# Recognizing a mixed polar and nonpolar surface on a hydrogenase maturation protease

A binder that covers a nonpolar patch ringed by charges must bury hydrocarbon while giving nearby polar groups either a partner or access to water. This site on a hydrogenase maturation protease from the Bacteroidota/Chlorobiota group posed that problem to a helical minibinder of 91 residues. All structures and binding effects described here came from computation rather than experiment.

Target sequence: MTPTTLIIGIGNELRGDDGAGPATARCLRELYPQADVMVVQQLTPDLVESVGSHDTVIFVDAAAGADHALIRQVIASRDRTAHGSHLMTPGQLLSLVDALDGRAPRNAFETAIPAQTFEHGAVLSSHAQKGIVEGVEAVCRLINEQQTPV

Starting binder sequence: MDREEFEKLKRVLRKLLRYADRNPDDEEARELVKETWKQLIMQIIDLSGLDGSDIREKVERDELSIEELRELIRELLRGIELRIDEREEEE

Backbone model:
């Protein structure tokens, strides 16, 4: 049975490279029509149901100061961000899913997309556009590795 | 906020209430519920467009008990439901 996959693009598409997560997610939607793809400005508690109903969750977000797209595994965590942000992190969302549903995804990943500009109304920078291509390729490799060959 | 988004918020609230009821003496569970209710309040304020500066400040100062946060959420959701009902009746 093929595992179910949820891809969540995170960011504000009106703020330049903060739209890199959503842009990456939209590309992946075209490549994997069988995967569920969401675009959100930020993570919120109402995502518990969507996350808890999938075997694999891939978060895609912009990261200031990154040179290349990177994927890493994410685990449940109740830790707040170091700066006291009220924004929910992927780890916090996973912790909530585990507590409320008991069916957290078997695998969770975060893809960081390089970002330089965050000005309202700005277009994606060339740095972010290159990062999106790298991010799409990395996620494609990840998904293919999780699907067992016959 | 539309009806579908509102119903998702209500379902998360019900799950939190059940989780709290199943774990009445678990301090870690109580803290998770409290933090999640704070995040729900912030989400509701952001989605509703209300001027929530007083509410946001009280939540940030951790001045509200779990019971007070519960009542605040119920009041906010009731207000949102009434606004949704009014829009649907005007259509």
């Amino acid at each position: 049975m093929t595992p179910t996959t949820l891809i969540i693009g995170i960011g504000n598409e009106l703020r330049g490279d903060d739209g890199a997560g959503p842009a990456t997610a939209r590309c992946l939607r075209e490549l994997y029509p069988q995967a569920d793809v969401m675009v959100v400005q930020q993570l919120t508690p109402d995502l518990v149901e969507s996350v808890g109903s999938h075997d694999t969750v891939i978060f895609v977000d912009a990261a200031a100061g990154a040179d290349h797209a990177l994927i890493r595994q994410v685990i449940a965590s109740r830790d707040r961000t170091a700066h006291g942000s009220h924004l929910m992190t992927p780890g916090q969302l996973l912790s909530l899913v585990d507590a409320l549903d008991g069916r957290a995804p078997r695998n969770a990943f975060e893809t960081a997309i390089p970002a330089q500009t965050f000005e309202h109304g700005a277009v994606l920078s060339s740095h972010a556009q290159k990062g999106i291509v790298e991010g799409v390729e990395a996620v494609c490799r990840l998904i293919n590795e999780q699907q067992t060959p016959v | 906020m539309d009806r579908e988004e509102f119903e998702k918020l209500k379902r998360v609230l019900r799950k939190l209430l059940r989780y709290a009821d199943r774990n009445p003496d678990d301090e870690e569970a109580r803290e998770l519920v409290k933090e999640t209710w704070k995040q729900l309040i912030m989400q509701i304020i952001d989605l509703s467009g209300l001027d929530g500066s007083d509410i946001r400040e009280k939540v940030e100062r951790d001045e509200l008990s779990i019971e007070e946060l519960r009542e605040l959420i119920r009041e906010l959701l009731r207000g949102i439901e009434l606004r949704i009902d009014e829009r649907e009746e005007e259509e």

The binder's first two helices covered the target's Pro45, Met88, Leu96, Ala99 and Leu100. Around these lay the target's acidic Asp46, Glu49 and Asp101 and its basic Arg78 and Arg80. Each variant was made from the working design, the best so far, and compared with it.

## The Arg78 flank and the acidic edge

The E28Y variant's affinity was estimated to be close to that of the starting design. In the binder's second helix, Glu28 had formed a backbone hydrogen bond with the target's Arg78. Tyrosine instead lay against Arg78 and hydrogen-bonded to the target's Ser95, while binder Lys8 gained contact with the target's Asp46. The exchange appeared even, and Glu28 stayed.

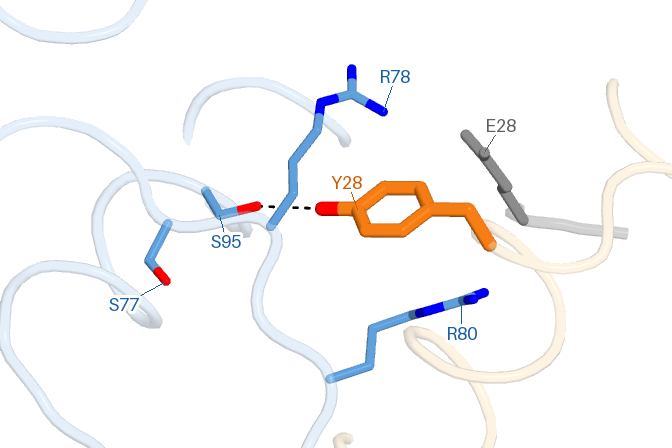
E28Y near the target's Arg78, Arg80 and Ser95, with the old side chain gray, the new one orange and target residues blue. Throughout, dashed lines are the polar contacts of just the one model drawn; some don't hold up in repeat predictions, and the text doesn't count them.

The model indicated that K8H, K15F and L40I together weakened the interface. Lys15, in the first helix, had formed salt bridges with the target's Glu49 and Asp101 while resting on Leu100. Phenylalanine met the target's Pro45 and Asp46 instead, in an altered pose. His8 only grazed the target, and Ile40 kept leucine's contact with Pro45. The lost charge pairing was a plausible cause, though untested alone, and the edits were dropped.

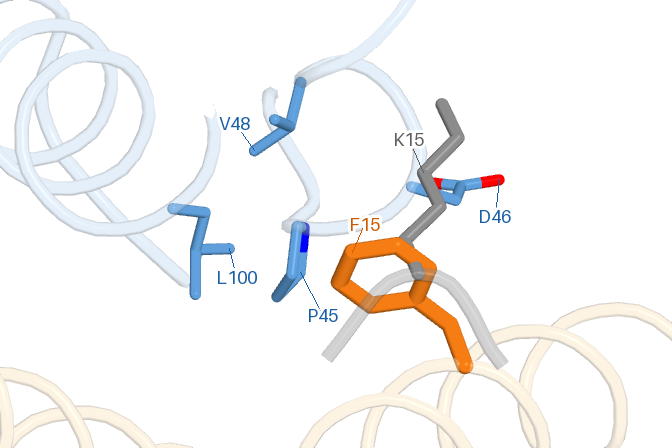
K15F near the target's Pro45, Asp46 and Leu100, with the old binder laid onto the new pose.

The binder was next altered by L32K, and its predicted grip was greatly loosened. Leu32, in the second helix, had nestled against the target's Arg78 and Leu96, whereas the variant could not be placed reliably. A positive charge, partly buried beside an arginine, was probably too costly.

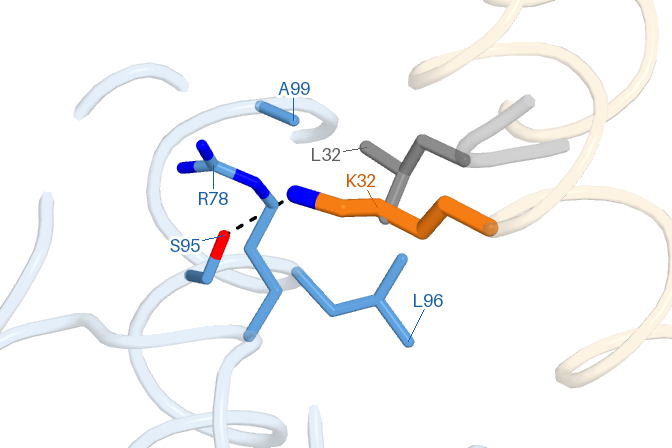
L32K beside the target's Arg78, Ser95, Leu96 and Ala99.

For the variant combining L32Q, Q43H and D46R, binding probably improved. Gln32 still leaned on the target's Arg78 and added hydrogen bonds to it and to Ser95, as a neutral amide can without charge repulsion. Farther along the helix, His43 retained glutamine's contact with the target's Thr44 and hydrogen bond to its Asp46. The binder's own residue 46 remained marginal, near the target's Gln42. The new bonds suggested an explanation, but no edit was isolated. All three entered the working design.

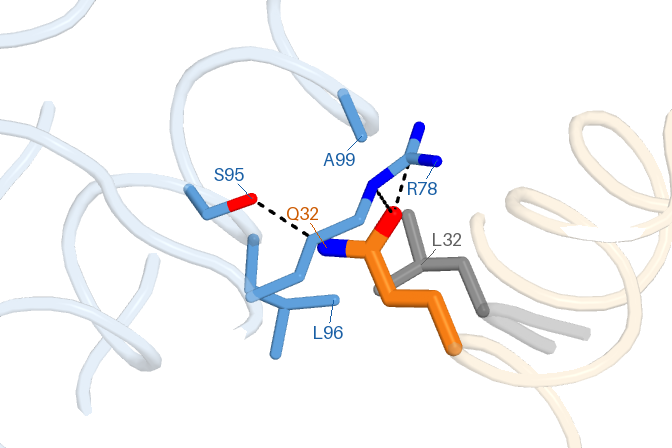
L32Q beside the target's Arg78, Ser95, Leu96 and Ala99.

## The nonpolar center

Against the target, the Y19K variant was predicted to perform far worse than the working design. Tyr19, in the binder's first helix, had covered the target's Ala99 and Leu100 and hydrogen-bonded to Arg78. No dependable complex emerged with lysine, which presumably both removed the ring's packing surface and brought like charges together. Tyrosine was retained.

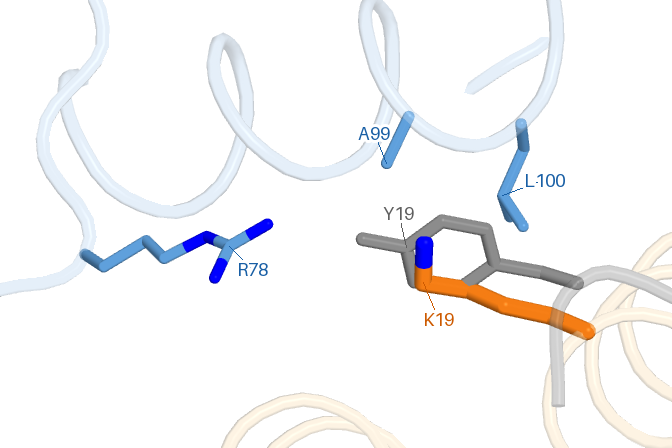
Y19K near the target's Arg78, Ala99 and Leu100.

The affinity of the variant carrying K15E, L16M and Q39D was estimated to be far lower than the working design's. Binder Lys15 had paired with the target's Glu49 and Asp101, Leu16 had touched its Leu100, and Gln39 had lain across its Pro45 and Met88. The variant's position on the target was uncertain. An acid facing acids and a carboxylate against nonpolar groups were both likely liabilities, but their effects could not be separated from that of Met16. None was kept.

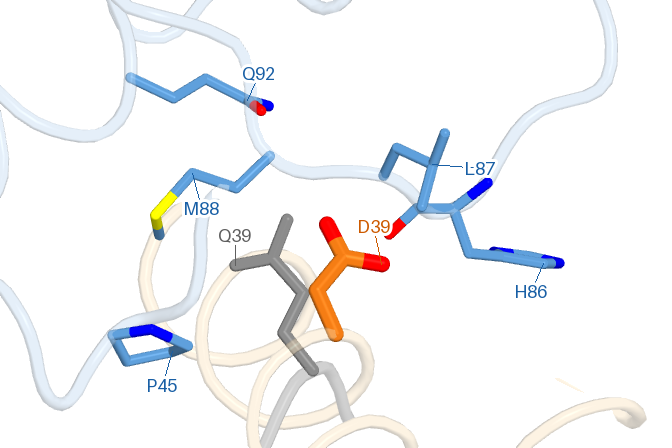
Q39D near the target's Pro45, His86 and Met88, with the variant laid onto the earlier design's pose.

According to the model, F6W, K10R and T36S together strengthened the interface. Binder positions 6 and 10, in the first helix, had no lasting target contact before or after. Thr36 had touched the target's Pro45 and Leu96; the smaller serine touched only Leu96, which binder Gln32 now also reached. Removing a methyl group may have let the helix settle differently, although the other edits could have acted indirectly. This variant became the working design.

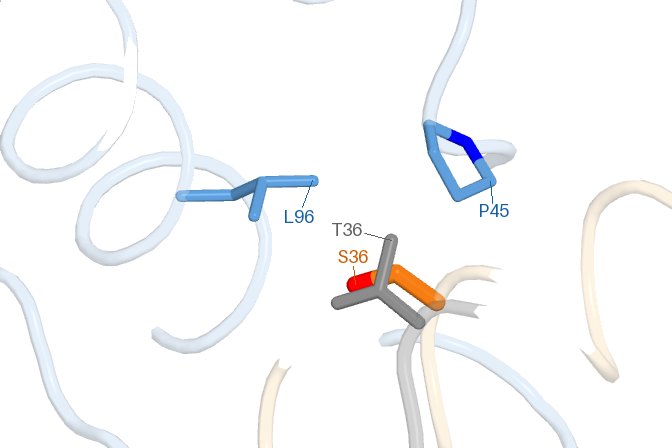
T36S beside the target's Pro45 and Leu96.

## The His86 loop and the periphery

The binder then received D25G, M42L and E60L, and its computed grip stayed much as it was. Gly25, in a loop, remained clear of the target, as aspartate had been. Leu42 newly reached the target's His86. In the third helix, where Glu60 had only brushed His86, leucine packed against it and made a backbone hydrogen bond. These additions brought no evident net benefit and were not adopted.

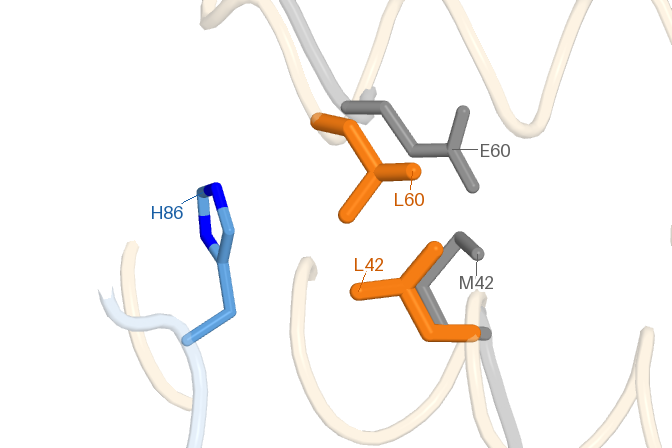
E60L and M42L near the target's His86.

With K8R, E28D and E60L, binding probably persisted unchanged. Binder Arg8 turned lysine's simple contact with the target's Asp46 into a salt bridge. Conversely, the shorter Asp28 made a backbone hydrogen bond with the target's Arg78 in place of glutamate's salt bridge, and Leu60 scarcely reached His86. Gain and loss may have canceled, or both ion pairs may have mattered little. The working design stood.

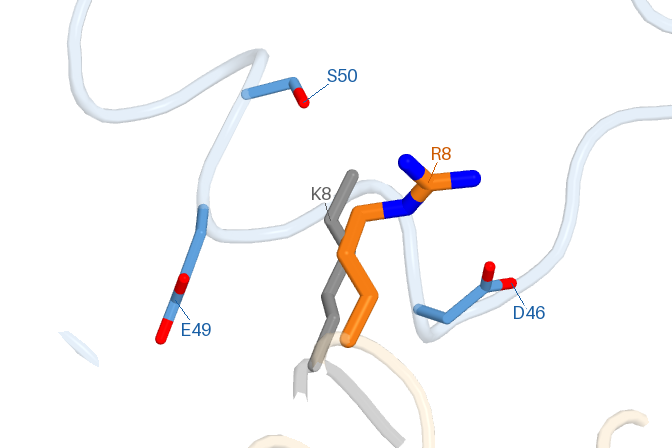
K8R near the target's Asp46, Glu49 and Ser50.

The variant with D2N, E60L and R87N was predicted to perform on par with the working design. Binder positions 2 and 87, near the chain ends, stayed off the interface, while Leu60 again lay against the target's His86. Leucine had now appeared here in three neutral variants, suggesting that this contact was worth little. The edits were set aside.

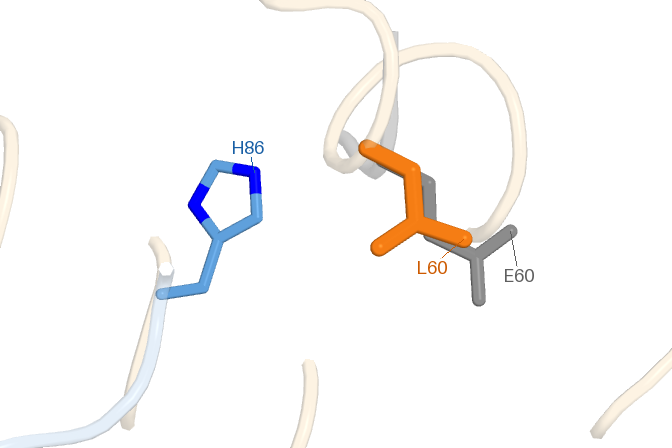
E60L beside the target's His86.

The W37M variant's affinity was estimated to be higher than that of the working design. Neither tryptophan nor methionine at this position in the binder's second helix made persistent contact with the target, so the contacts did not explain the result. A smaller, flexible side chain might have eased packing within the binder. Met37 was carried forward.

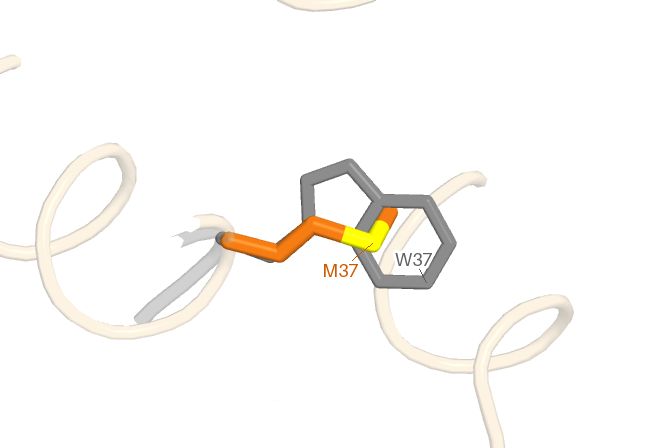
W37M, with no target residue close enough to be drawn.

## The Leu96, Leu100 and Pro45 surface

The model indicated that S36R severely weakened the interface. Binder Ser36 had sat against the target's Leu96, and with arginine no trustworthy arrangement was found. Since threonine and serine had both been accommodated, the likely explanation was too little room for a long, charged side chain, perhaps aggravated by the target's nearby Arg78. Serine stayed.

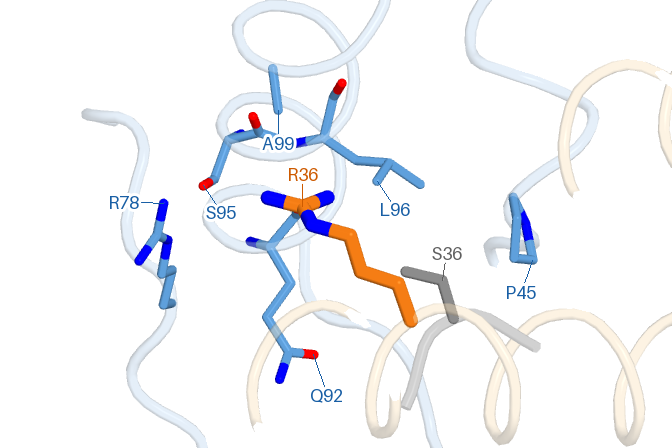
S36R near the target's Pro45, Arg78 and Leu96, with the variant laid onto the earlier design's pose.

The edit Y19L followed, and the binder's predicted grip was loosened. Leucine still covered the target's Ala99 and Leu100 but could not reproduce tyrosine's hydrogen bond to Arg78. Binder Lys15 regained a salt bridge with the target's Glu49 and Arg22 bonded to the Ala99 backbone, while Gln32 and Arg46 lost packing against the target's Leu96 and Gln42, respectively. The order of tyrosine, leucine and lysine suggested that nonpolar cover was basic to this position and that the phenol added more. Tyr19 remained.

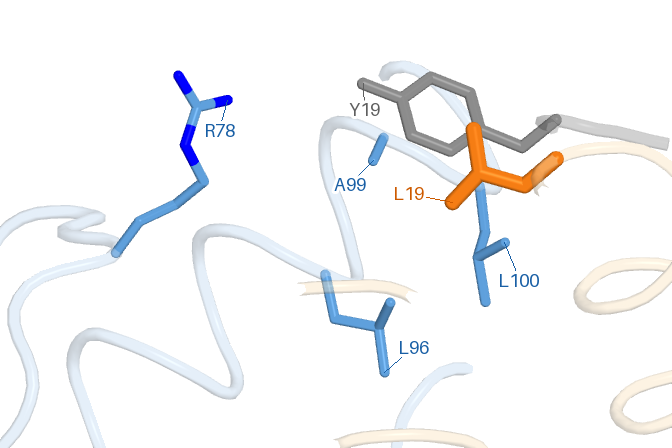
Y19L near the target's Arg78, Leu96, Ala99 and Leu100.

For the variant with V12T, E28A and R46N, binding probably held steady. Threonine, shaped much like valine, preserved binder position 12's contacts with the target's Pro45 and Asp46. Ala28 gave up the salt bridge to the target's Arg78, and Asn46 lost arginine's hydrogen bond to Gln42, so both interactions appeared dispensable. The working design was unchanged.

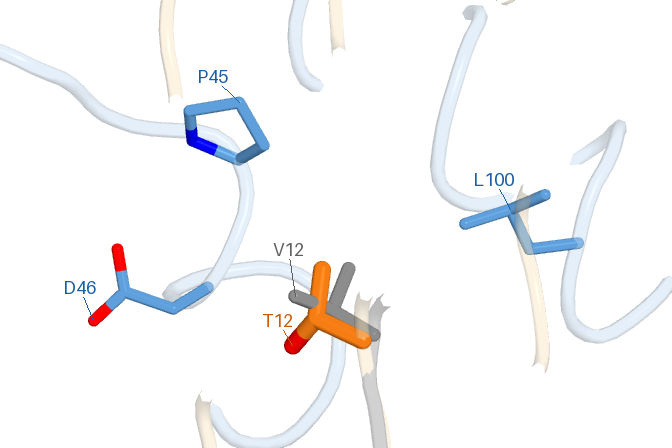
V12T near the target's Pro45, Asp46 and Leu100.

The variant combining V12F, K15V and H43N was predicted to perform far worse than the working design. The binder adopted another pose, with Phe12 against the target's Pro45 and Leu87 rather than Pro45 and Asp46. Val15 touched Pro45, abandoning lysine's contact with Leu100 and salt bridge to Asp101. Asn43 bonded to the target's Leu87 backbone instead of meeting Thr44 and Asp46. Added bulk and lost polar pairing could each have contributed, and all three edits were discarded.

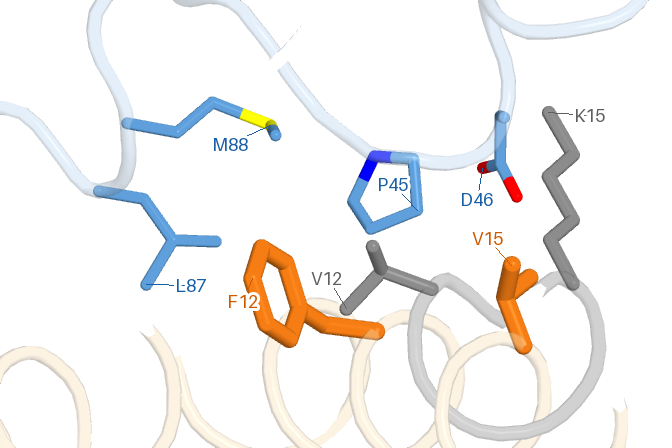
V12F and K15V near the target's Pro45, Asp46, Leu87 and Met88, with the old binder laid onto the new pose.

The D26A variant's affinity was estimated to be similar to the working design's. This binder loop position held no stable target contact as either residue, consistent with the lack of effect. Asp26 was kept.

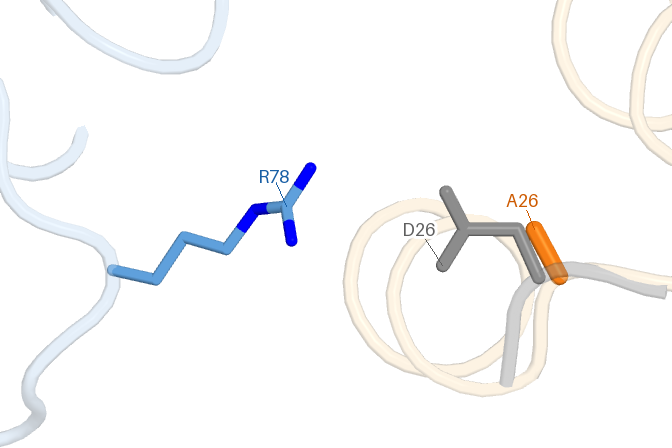
D26A, with the target's Arg78 nearby.

## What the site favored

The best design overall was the W37M variant, which also carried F6W, K10R, L32Q, T36S, Q43H and D46R. Its interface was modeled with confidence, and its predicted binding was far better than the starting binder's.

Final binder sequence: MDREEWEKLRRVLRKLLRYADRNPDDEEAREQVKESMKQLIMHIIRLSGLDGSDIREKVERDELSIEELRELIRELLRGIELRIDEREEEE

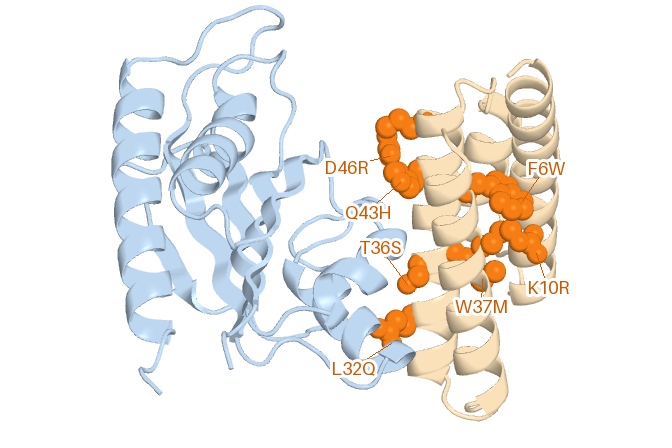
The final complex, with the target pale blue, the binder pale orange and side chains that differ from the start as orange spheres.

The predictions favored tyrosine at binder position 19, covering the target's Ala99 and Leu100 while bonding to Arg78. They favored a neutral residue at 32, with glutamine serving Arg78, Ser95 and Leu96, and a small one at 36. Binder Val12, Leu16, Gln39 and Leu40 completed the cover over the target's Pro45, Met88 and Leu100. Binder Lys15 and His43 supplied partners for the target's Asp101 and Asp46, though these positions changed only alongside others. Away from the interface, methionine was preferred to tryptophan at binder position 37.

The clearest things to avoid were lysine at binder positions 19 or 32 and arginine at 36. Replacing Lys15, enlarging Val12 or putting an acid at 39 also accompanied predicted losses, but only in combinations. Binder positions 28, 46 and 60 tolerated change, and extra contacts along that rim brought no clear predicted gain.